The target is a bacterial DUF86 domain-containing protein: MPIKKQVVQEKLVKIRNMMDRIENMDFTEEEFGEDLDIQDLLVFRLEQATEAAIDIATHIISAKKLPRPENLKGLFEVLGEGKILTGETAEAMIKAVGFRNIAVHEYDDVKFDIKRVYGDYKDDVRDLKRFCAEVVEILEKE

The starting antibody Fv, numbered sequentially along each chain: VH: EVQLVESGGGLVQPGGSLRLSCAASGYTIGGYLIHWVRQAPGKGLEWIGGIYTSYGGEIFSPKFKGRFTISADTSKNTAYLQMNSLRAEDTAVYYCARERLFFGIEYWGQGTLVTVSS VL: DIQMTQSPSSLSASVGDRVTITCRASSSLDVEFLHWYQQKPGKAPKLLIYSASKLYSGVPSRFSGSRSGTDFTLTISSLQPEDFATYYCQQADSGTTFGQGTKVEIK

Predicted complex (target, then binder):
């Protein structure tokens, strides 16, 4: 079953748009720590990008008839084991799912570590962009 | 095949405004980033910004944010660069160009010259 | 944004020479996001190399690209008369930044 390139491209554009919007945010560490709107917007954009990546991974697994995992992290484990994504990118996407799960369920919880979000987000954006680049390469081989 | 054609360049006085057009053919704009890149005479390439034509979401180099805006009209398969408060240093050839998400800028227009002079 | 420092700014070489041009990224840059362009006078740039080392369709095999750490290199193994041009690198990881260009002149 072939990958539906238009469907995947729409999700890739969403990820790229969210990451570019994050890169255009202008704040210091102090501003981030003090401004709940900045915190909310950054977390929202990372979550939206991760959900689009999950949609892409689900589609690729179905289209290539790969083993269906029992959870969202498994999507990227399957793609990494299948050598469809590089190991580095697969591991980064597993971490992104972990963040997304915490953000969806525990954002207002005392356990949610907003300071760690500040420390990690630039690498998270880079990892999501690398995921997109690897997916585009998959589409070009189809 | 895929073509991009810039238009709207010309002579303008300092402080003036000008709108450039990038007409695309051979594909439907949308789902791809359209870049604007300029080149002053004898100088290197300078990225201005871009737009995701389906979304209207523009991104900019920090240098150009505020004076320039980028838009698109998908019904005309055309992107636009609006330049305001023009200065002599904005004199350049302006290119529009299409990228497919991270694999370089594959298609370039021929460029249109903007001259900002009294 | 990641800055690209390109060297040399110009060079002169003879037909048949091996030519090397370098771009240094100001921070870590994955190979997928580094591209090389050729621009001849009065013309728009043309894509030569994408993702640091992959030849674009129709580009002669005398062109190659590589990465060592934060240094990215474009090599022309045997310079031809049609290769005189200005060459630019581009990072597309964080926004878009071009190197300042390298003008290659044939002696």
């Amino acid at each position: 079953m072939p990958i539906k390139k238009q469907v995947v491209q729409e999700k890739l554009v969403k990820i790229r748009n969210m990451m570019d919007r994050i890169e255009n945010m202008d704040f210091t560490e102090e501003e981030f720590g003090e401004d709940l709107d900045i915190q909310d917007l950054l977390v929202f954009r990372l979550e939206q990008a991760t959900e689009a990546a999950i949609d892409i991974a689900t589609h690729i697994i179905s289209a290539k008839k790969l083993p269906r995992p029992e959870n969202l992290k498994g999507l990227f484990e399957v793609l990494g084991e299948g050598k469809i994504l590089t190991g580095e990118t697969a591991e980064a996407m597993i971490k992104a799912v972990g963040f997304r799960n915490i953000a969806v369920h525990e954002y207002d919880d005392v356990k949610f570590d907003i300071k760690r979000v500040y420390g990690d987000y630039k690498d998270d954006v880079r990892d999501l962009k690398r995921f997109c680049a690897e997916v585009v390469e998959i589409l070009e081989k189809e | 095949e895929v073509q991009l054609v810039e238009s709207g360049g010309g002579l303008v006085q300092p402080g003036g405004s000008l709108r450039l057009s990038c007409a695309a053919s051979g594909y439907t704009i949308g789902g791809y980033l359209i870049h604007w890149v300029r080149q002053a005479p004898g100088k290197g390439l300078e990225w201005i910004g871009g737009i995701y034509t389906s979304y209207g979401g523009e991104i900019f180099s920090p240098k150009f944010k505020g004076r320039f805006t980028i838009s698109a009209d998908t019904s005309k398969n055309t992107a636009y660069l609006q330049m305001n408060s023009l200065r002599a240093e904005d004199t350049a050839v302006y290119y529009c160009a299409r990228e497919r998400l991270f694999f370089g800028i594959e298609y370039w227009g021929q460029g249109t010259l903007v001259t900002v002079s009294s | 944004d990641i800055q690209m420092t390109q060297s040399p700014s110009s060079l002169s070489a003879s037909v048949g020479d091996r030519v090397t041009i370098t771009c240094r990224a100001s921070s870590s840059l994955d190979v997928e996001f580094l591209h090389w362009y050729q621009q001849k006078p009065g013309k728009a740039p043309k894509l030569l190399i994408y993702s640091a080392s992959k030849l674009y369709s129709g580009v002669p095999s005398r062109f190659s690209g590589s990465r060592s750490g934060t240094d990215f290199t474009l090599t022309i193994s045997s310079l031809q008369p049609e290769d005189f041009a200005t060459y630019y690198c581009q990072q597309a990881d964080s926004g878009t930044t071009f190197g300042q260009g390298t003008k290659v002149e044939i002696k």

The site is a helical surface formed by target residues Gln6 to Asn24 and Arg126 to Glu140, with hydrophobic side chains scattered among many charged ones. Below, antibody residues carry VH or VL, and all others belong to the target. Every structure and outcome here is a computed prediction, with no experiment behind it.

The first variant is VH Y52D + I59T, and its predicted effect is negative. In CDR-H2, VH Tyr52 rests on Val13 and Arg16 and hydrogen bonds to Arg16 and Asp20, while VH Ile59 leans on Asp20. Both replacements offer less nonpolar surface, and the aspartate may bring a negative charge near Asp20. No reliable binding pose emerges, so these explanations are tentative, and the starting design stays.

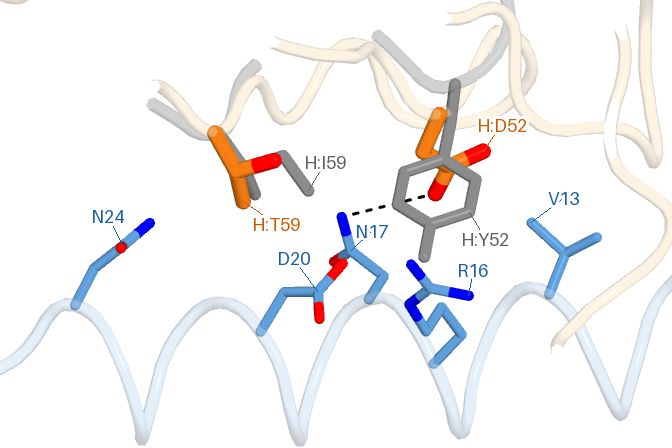
VH Y52D + I59T near target Val13, Arg16 and Asp20, with old side chains gray, new ones orange and target residues blue. Dashes in these pictures mark polar contacts in a single prediction; only those that persist from model to model count as bonds in the text.

VL D93Y, in CDR-L3, has a positive predicted effect. The aspartate forms a salt bridge with Arg126. Tyrosine instead lies against Arg126 and Lys129 and hydrogen bonds to the Arg126 backbone, keeping its own backbone bond to Lys129. Arginine and lysine have long hydrocarbon stems that plausibly suit a ring, and VL Asp30 takes over the salt bridge. This becomes the running best.

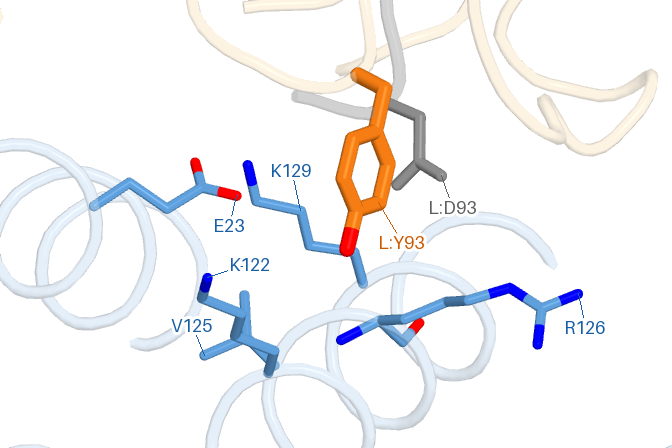
VL D93Y beside target Arg126 and Lys129.

With VH G31R + F103Y, the predicted effect is strongly negative. VH Arg31 makes a salt bridge with Glu10, where glycine only grazed Gln9 and Val13. VH Tyr103 adds hydrogen bonds to Glu140 and the Val136 backbone, but gives up the phenylalanine's packing on Ala133 and Glu137. Salt bridges from VH Arg100 to Glu140 and VL Asp30 to Arg126 also disappear. The new polar contacts apparently fail to repay these losses, and neither mutation is kept.

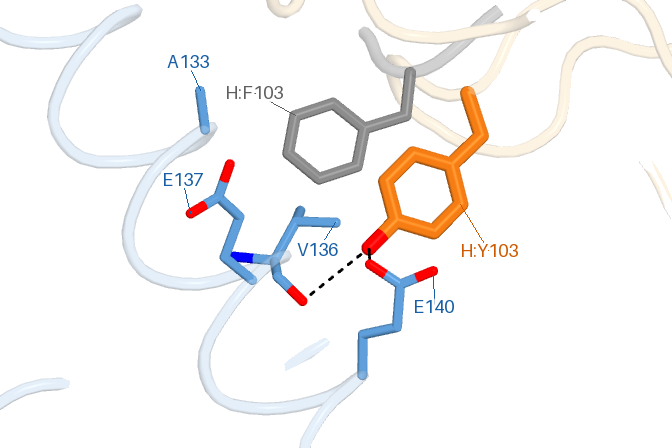
VH F103Y among target Ala133, Val136, Glu137 and Glu140.

VH F102L + VL Y93N also has a large negative predicted effect. Two rings go at once: VH Phe102 from Arg16, Lys129 and Cys132, and VL Tyr93 from Arg126 and Lys129. Smaller side chains may leave this area poorly covered, but without a dependable pose the loss cannot be pinned on either.

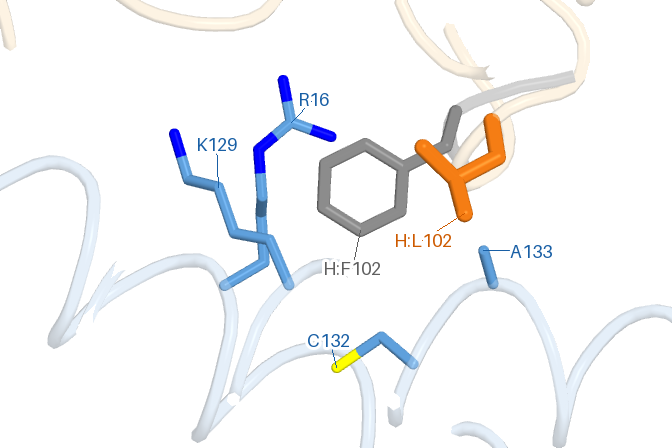
VH F102L near target Arg16, Lys129 and Cys132.

For VH Y55N + VL D30L, the prediction is positive. VH Tyr55 covers Val13, Lys14 and Asn17, whereas the smaller asparagine hydrogen bonds to Arg21. In CDR-L1, VL Leu30 trades salt bridges with Arg126 and Arg130 for packing against Lys129 and Rg130's neighboring surface. The antibody shifts, bringing VH Ile59 and the VH Phe60 backbone onto Asn24 while losing some contacts with Arg16, Val136 and Glu140. The gain may reflect this new seating as much as either side chain. Both mutations join the running best.

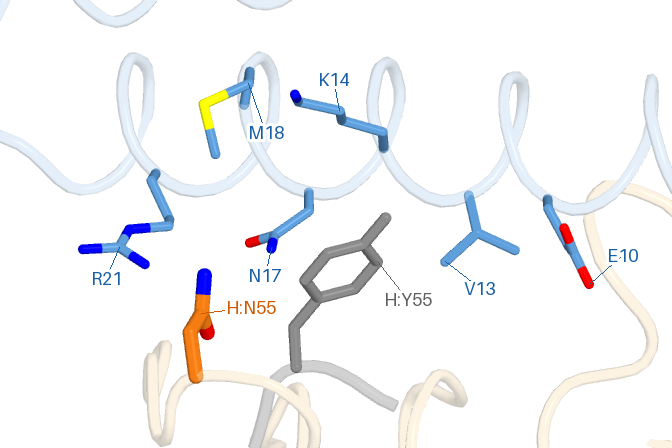
VH Y55N near target Val13, Lys14, Asn17 and Arg21.

Next is VH E99G, whose predicted effect is sharply negative. This CDR-H3 glutamate forms a salt bridge with Arg16, and glycine removes the charge while loosening the backbone. No convincing pose remains. Since the mutation comes alone, it singles out the glutamate as important, probably as an anchor on Arg16, and the glutamate stays.

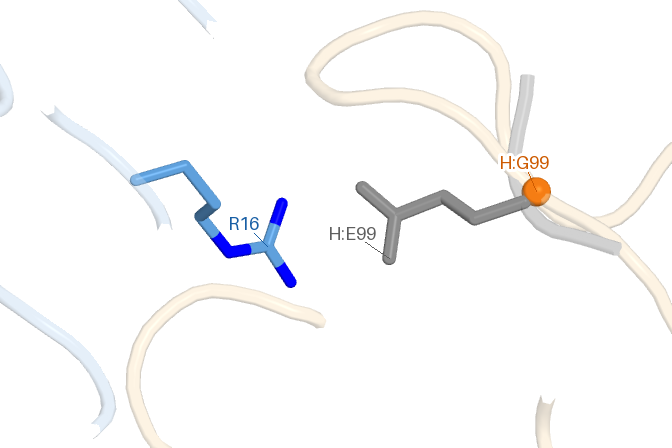
VH E99G and target Arg16, with the variant laid onto the earlier design's pose.

VH L101V + F102L yields a positive predicted effect and is carried forward. VH Val101 keeps Val13 and Arg16 but releases Leu12. VH Leu102 keeps Cys132 and Val136 but releases Leu12 and Arg16. Elsewhere, VH Arg100 settles against Gln9 and VL Tyr50 against Glu140, so a slimmer CDR-H3 may let its neighbors approach. VH F102L is evidently acceptable here, which casts suspicion on VL Y93N in the earlier pair, although the background has changed.

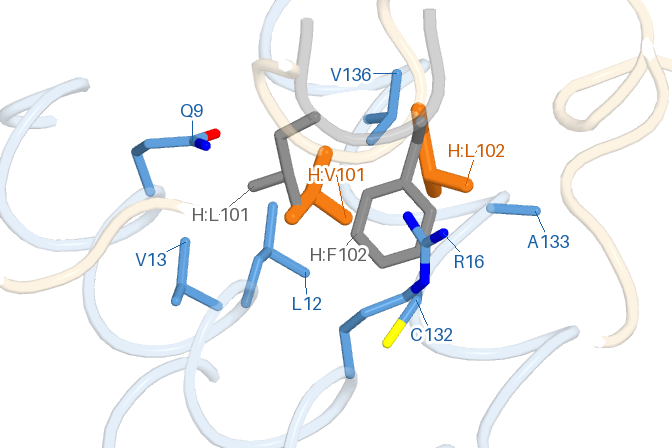
VH L101V + F102L among target Leu12, Val13, Arg16, Cys132 and Val136.

The predicted effect of VH Y52L + R100N is positive too. VH Leu52 retains Val13 and Asn17, dropping the tyrosine's contacts with Arg16 and Asp20, and VH Asn100 sits against Gln9 as the arginine did. CDR-H3 sheds some packing, but CDR-H1 gains: the VH Gly31 backbone hydrogen bonds to Gln9, while VH Tyr32 packs on Gln9 and bonds to Gln6. The smaller residues may make room for this. Unlike the aspartate tried earlier, leucine also keeps VH position 52 nonpolar. The pair enters the running best.

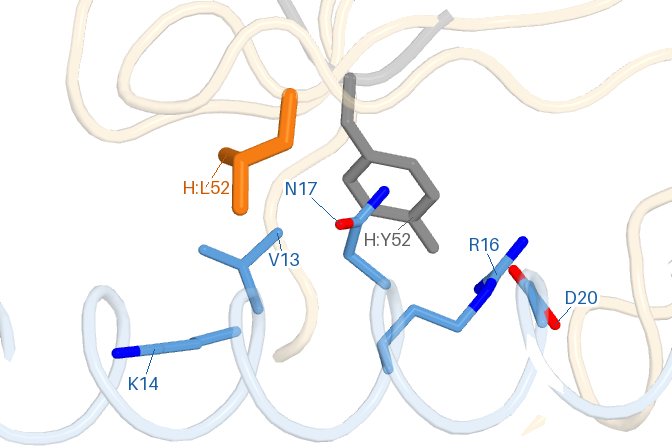
VH Y52L beside target Val13, Arg16, Asn17 and Asp20.

VH Y32R + L52F comes out strongly negative in the prediction. VH Arg32 finds no lasting partner to replace the tyrosine's hold on Gln6 and Gln9. VH Phe52 reaches Arg16, Asn17 and Asp20 but leaves Val13. Backbone hydrogen bonds from VH Gly31 to Gln9 and VH Gly57 to Asn17 vanish too, suggesting that both loops are disturbed. The running best is unchanged.

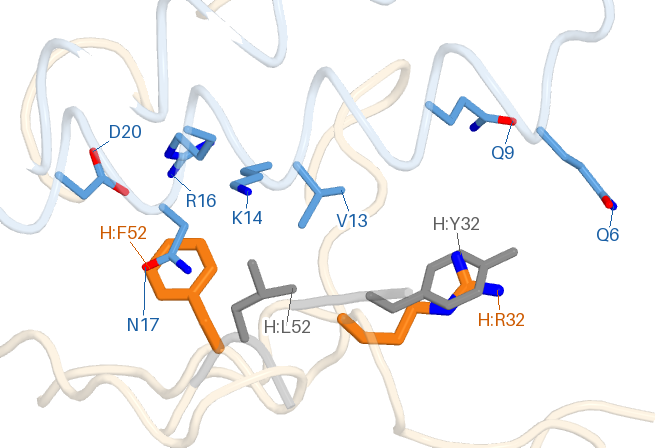
VH Y32R + L52F near target Gln6, Gln9, Val13 and Asn17.

For VH E99R + VL F33S, the predicted effect is again large and negative. Arginine puts a positive charge where glutamate paired with Arg16, and serine removes the ring covering Cys132 and Ala133. No trustworthy pose is found. The result fits a need for VH Glu99, but cannot separate the two mutations.

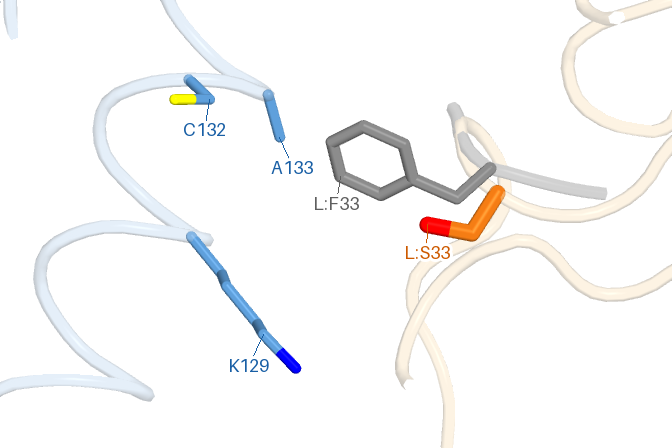
VL F33S near target Cys132 and Ala133, with the variant laid onto the earlier design's pose.

VH N100T + VL Y93Q has a negative predicted effect. VH Thr100 only brushes Gln9, where asparagine packed, and the VH Gly31 bond to Gln9 is lost. VL Gln93 preserves the backbone hydrogen bond to Lys129 but not the tyrosine's packing. Thinner coverage at either spot could explain the decline, and the pair is dropped.

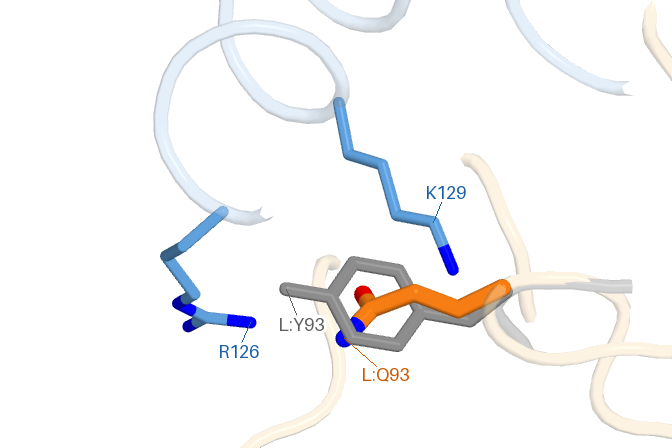
VL Y93Q beside target Arg126 and Lys129.

With VH G57A + VL Y93L, the prediction turns heavily negative. VH Gly57 had a backbone hydrogen bond to Asn17, and VL Tyr93 held Lys129. The antibody now adopts a different pose, with VH Ala57 skimming His105 and Tyr107, and VL Leu93 skimming Asp108 and Phe112. These faint contacts elsewhere do not reveal which mutation unsettles the original fit.

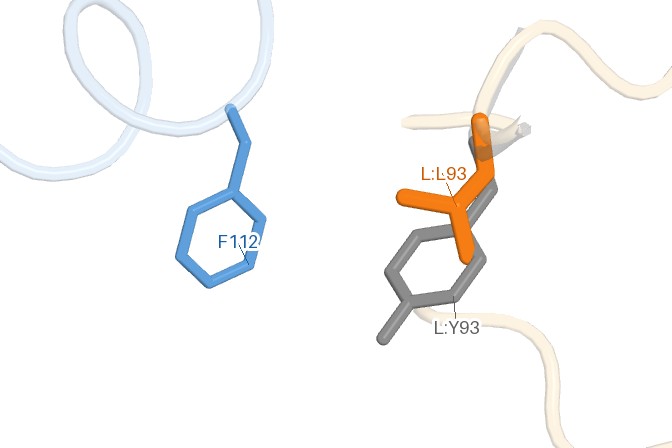
VL Y93L near target Phe112, with the old binder laid onto the new pose.

VH G57A + VL E32S likewise has a strongly negative predicted effect. VH Ala57 loses the backbone bond to Asn17, perhaps because the loop needs glycine's freedom to turn. VL Ser32 removes a like-charge pairing with Glu137, but also the glutamate's packing on Ala133, Val136 and Glu137, which may be worth more. VH G57A appears in both of these rejected pairs, making it suspect, though it is never tested alone.

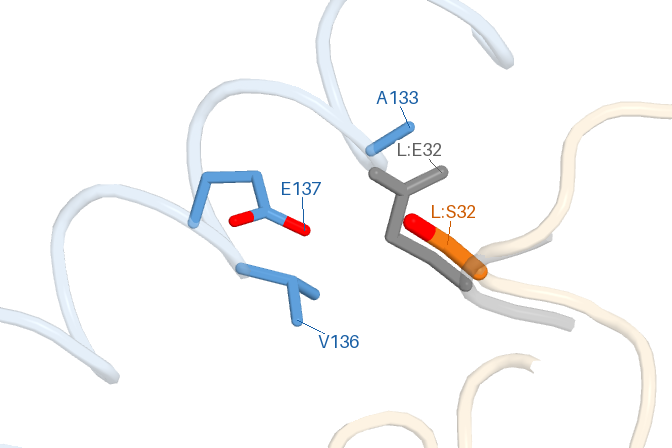
VL E32S beside target Ala133, Val136 and Glu137.

The predicted effect of VH I59L is strongly negative. Isoleucine spans Asp20, Arg21 and Asn24, whereas leucine touches Asn17 and Asp20. Backbone hydrogen bonds from VH Gly57 to Asn17 and VH Phe60 to Asn24 are lost. The two side chains are isomers, so shape is the likely cause: isoleucine branches nearer the backbone and may brace this stretch against the helix.

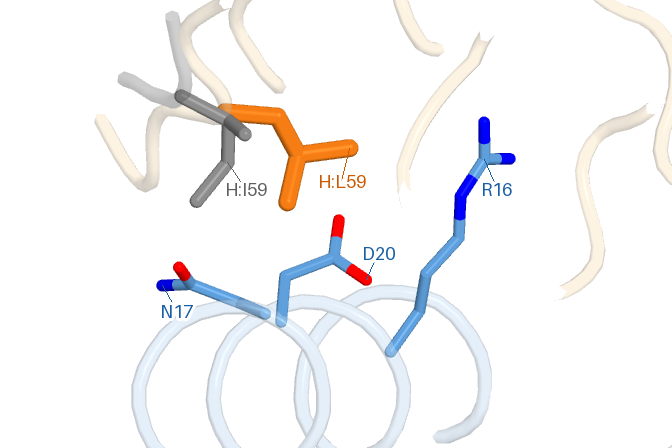
VH I59L near target Arg16, Asn17 and Asp20, with the old binder laid onto the new pose.

The overall best carries VH Y52L + Y55N + R100N + L101V + F102L and VL D30L + D93Y. It is predicted to be far better than the start, with a confidently modelled interface: VH: EVQLVESGGGLVQPGGSLRLSCAASGYTIGGYLIHWVRQAPGKGLEWIGGILTSNGGEIFSPKFKGRFTISADTSKNTAYLQMNSLRAEDTAVYYCARENVLFGIEYWGQGTLVTVSS VL: DIQMTQSPSSLSASVGDRVTITCRASSSLLVEFLHWYQQKPGKAPKLLIYSASKLYSGVPSRFSGSRSGTDFTLTISSLQPEDFATYYCQQAYSGTTFGQGTKVEIK

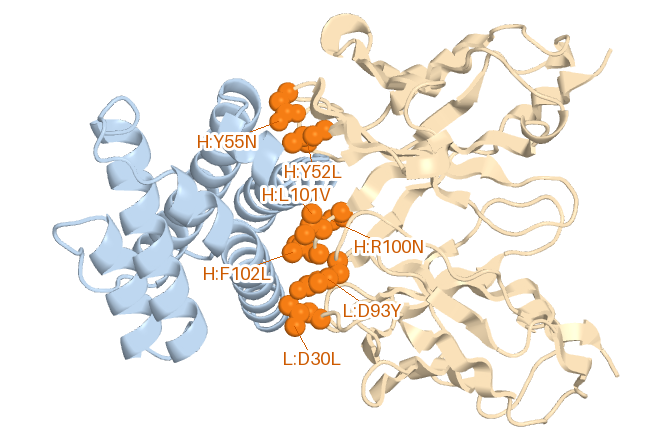
The final complex, with the target pale blue, the antibody pale orange and side chains that differ from the start as orange spheres.

Against this target, the predictions favor an acidic partner for Arg16 at VH 99, isoleucine at VH 59 along Asp20, Arg21 and Asn24, and tyrosine at VL 93 against Lys129. Each of these preferences is supported by a single mutation.

Paired mutations suggest the rest. Compact nonpolar side chains at VH 52, 101 and 102 suit Leu12, Val13, Val136 and Leu139, and leucine at VL 30 suits Arg130 and Ala133. Asparagines at VH 55 and 100 meet Asn17 and Gln9. It looks prudent to keep VH Tyr32 on Gln6 and Gln9, VL Glu32 and VL Phe33 around Ala133, and glycines at VH 31 and 57, whose backbones bond to the target.

The predictions disfavor removing or reversing the charge facing Arg16, swapping the VL 93 ring for a smaller side chain, and adding polar contacts at the expense of existing packing. Even on this highly charged surface, they often prefer a well-fitted uncharged side chain to a salt bridge.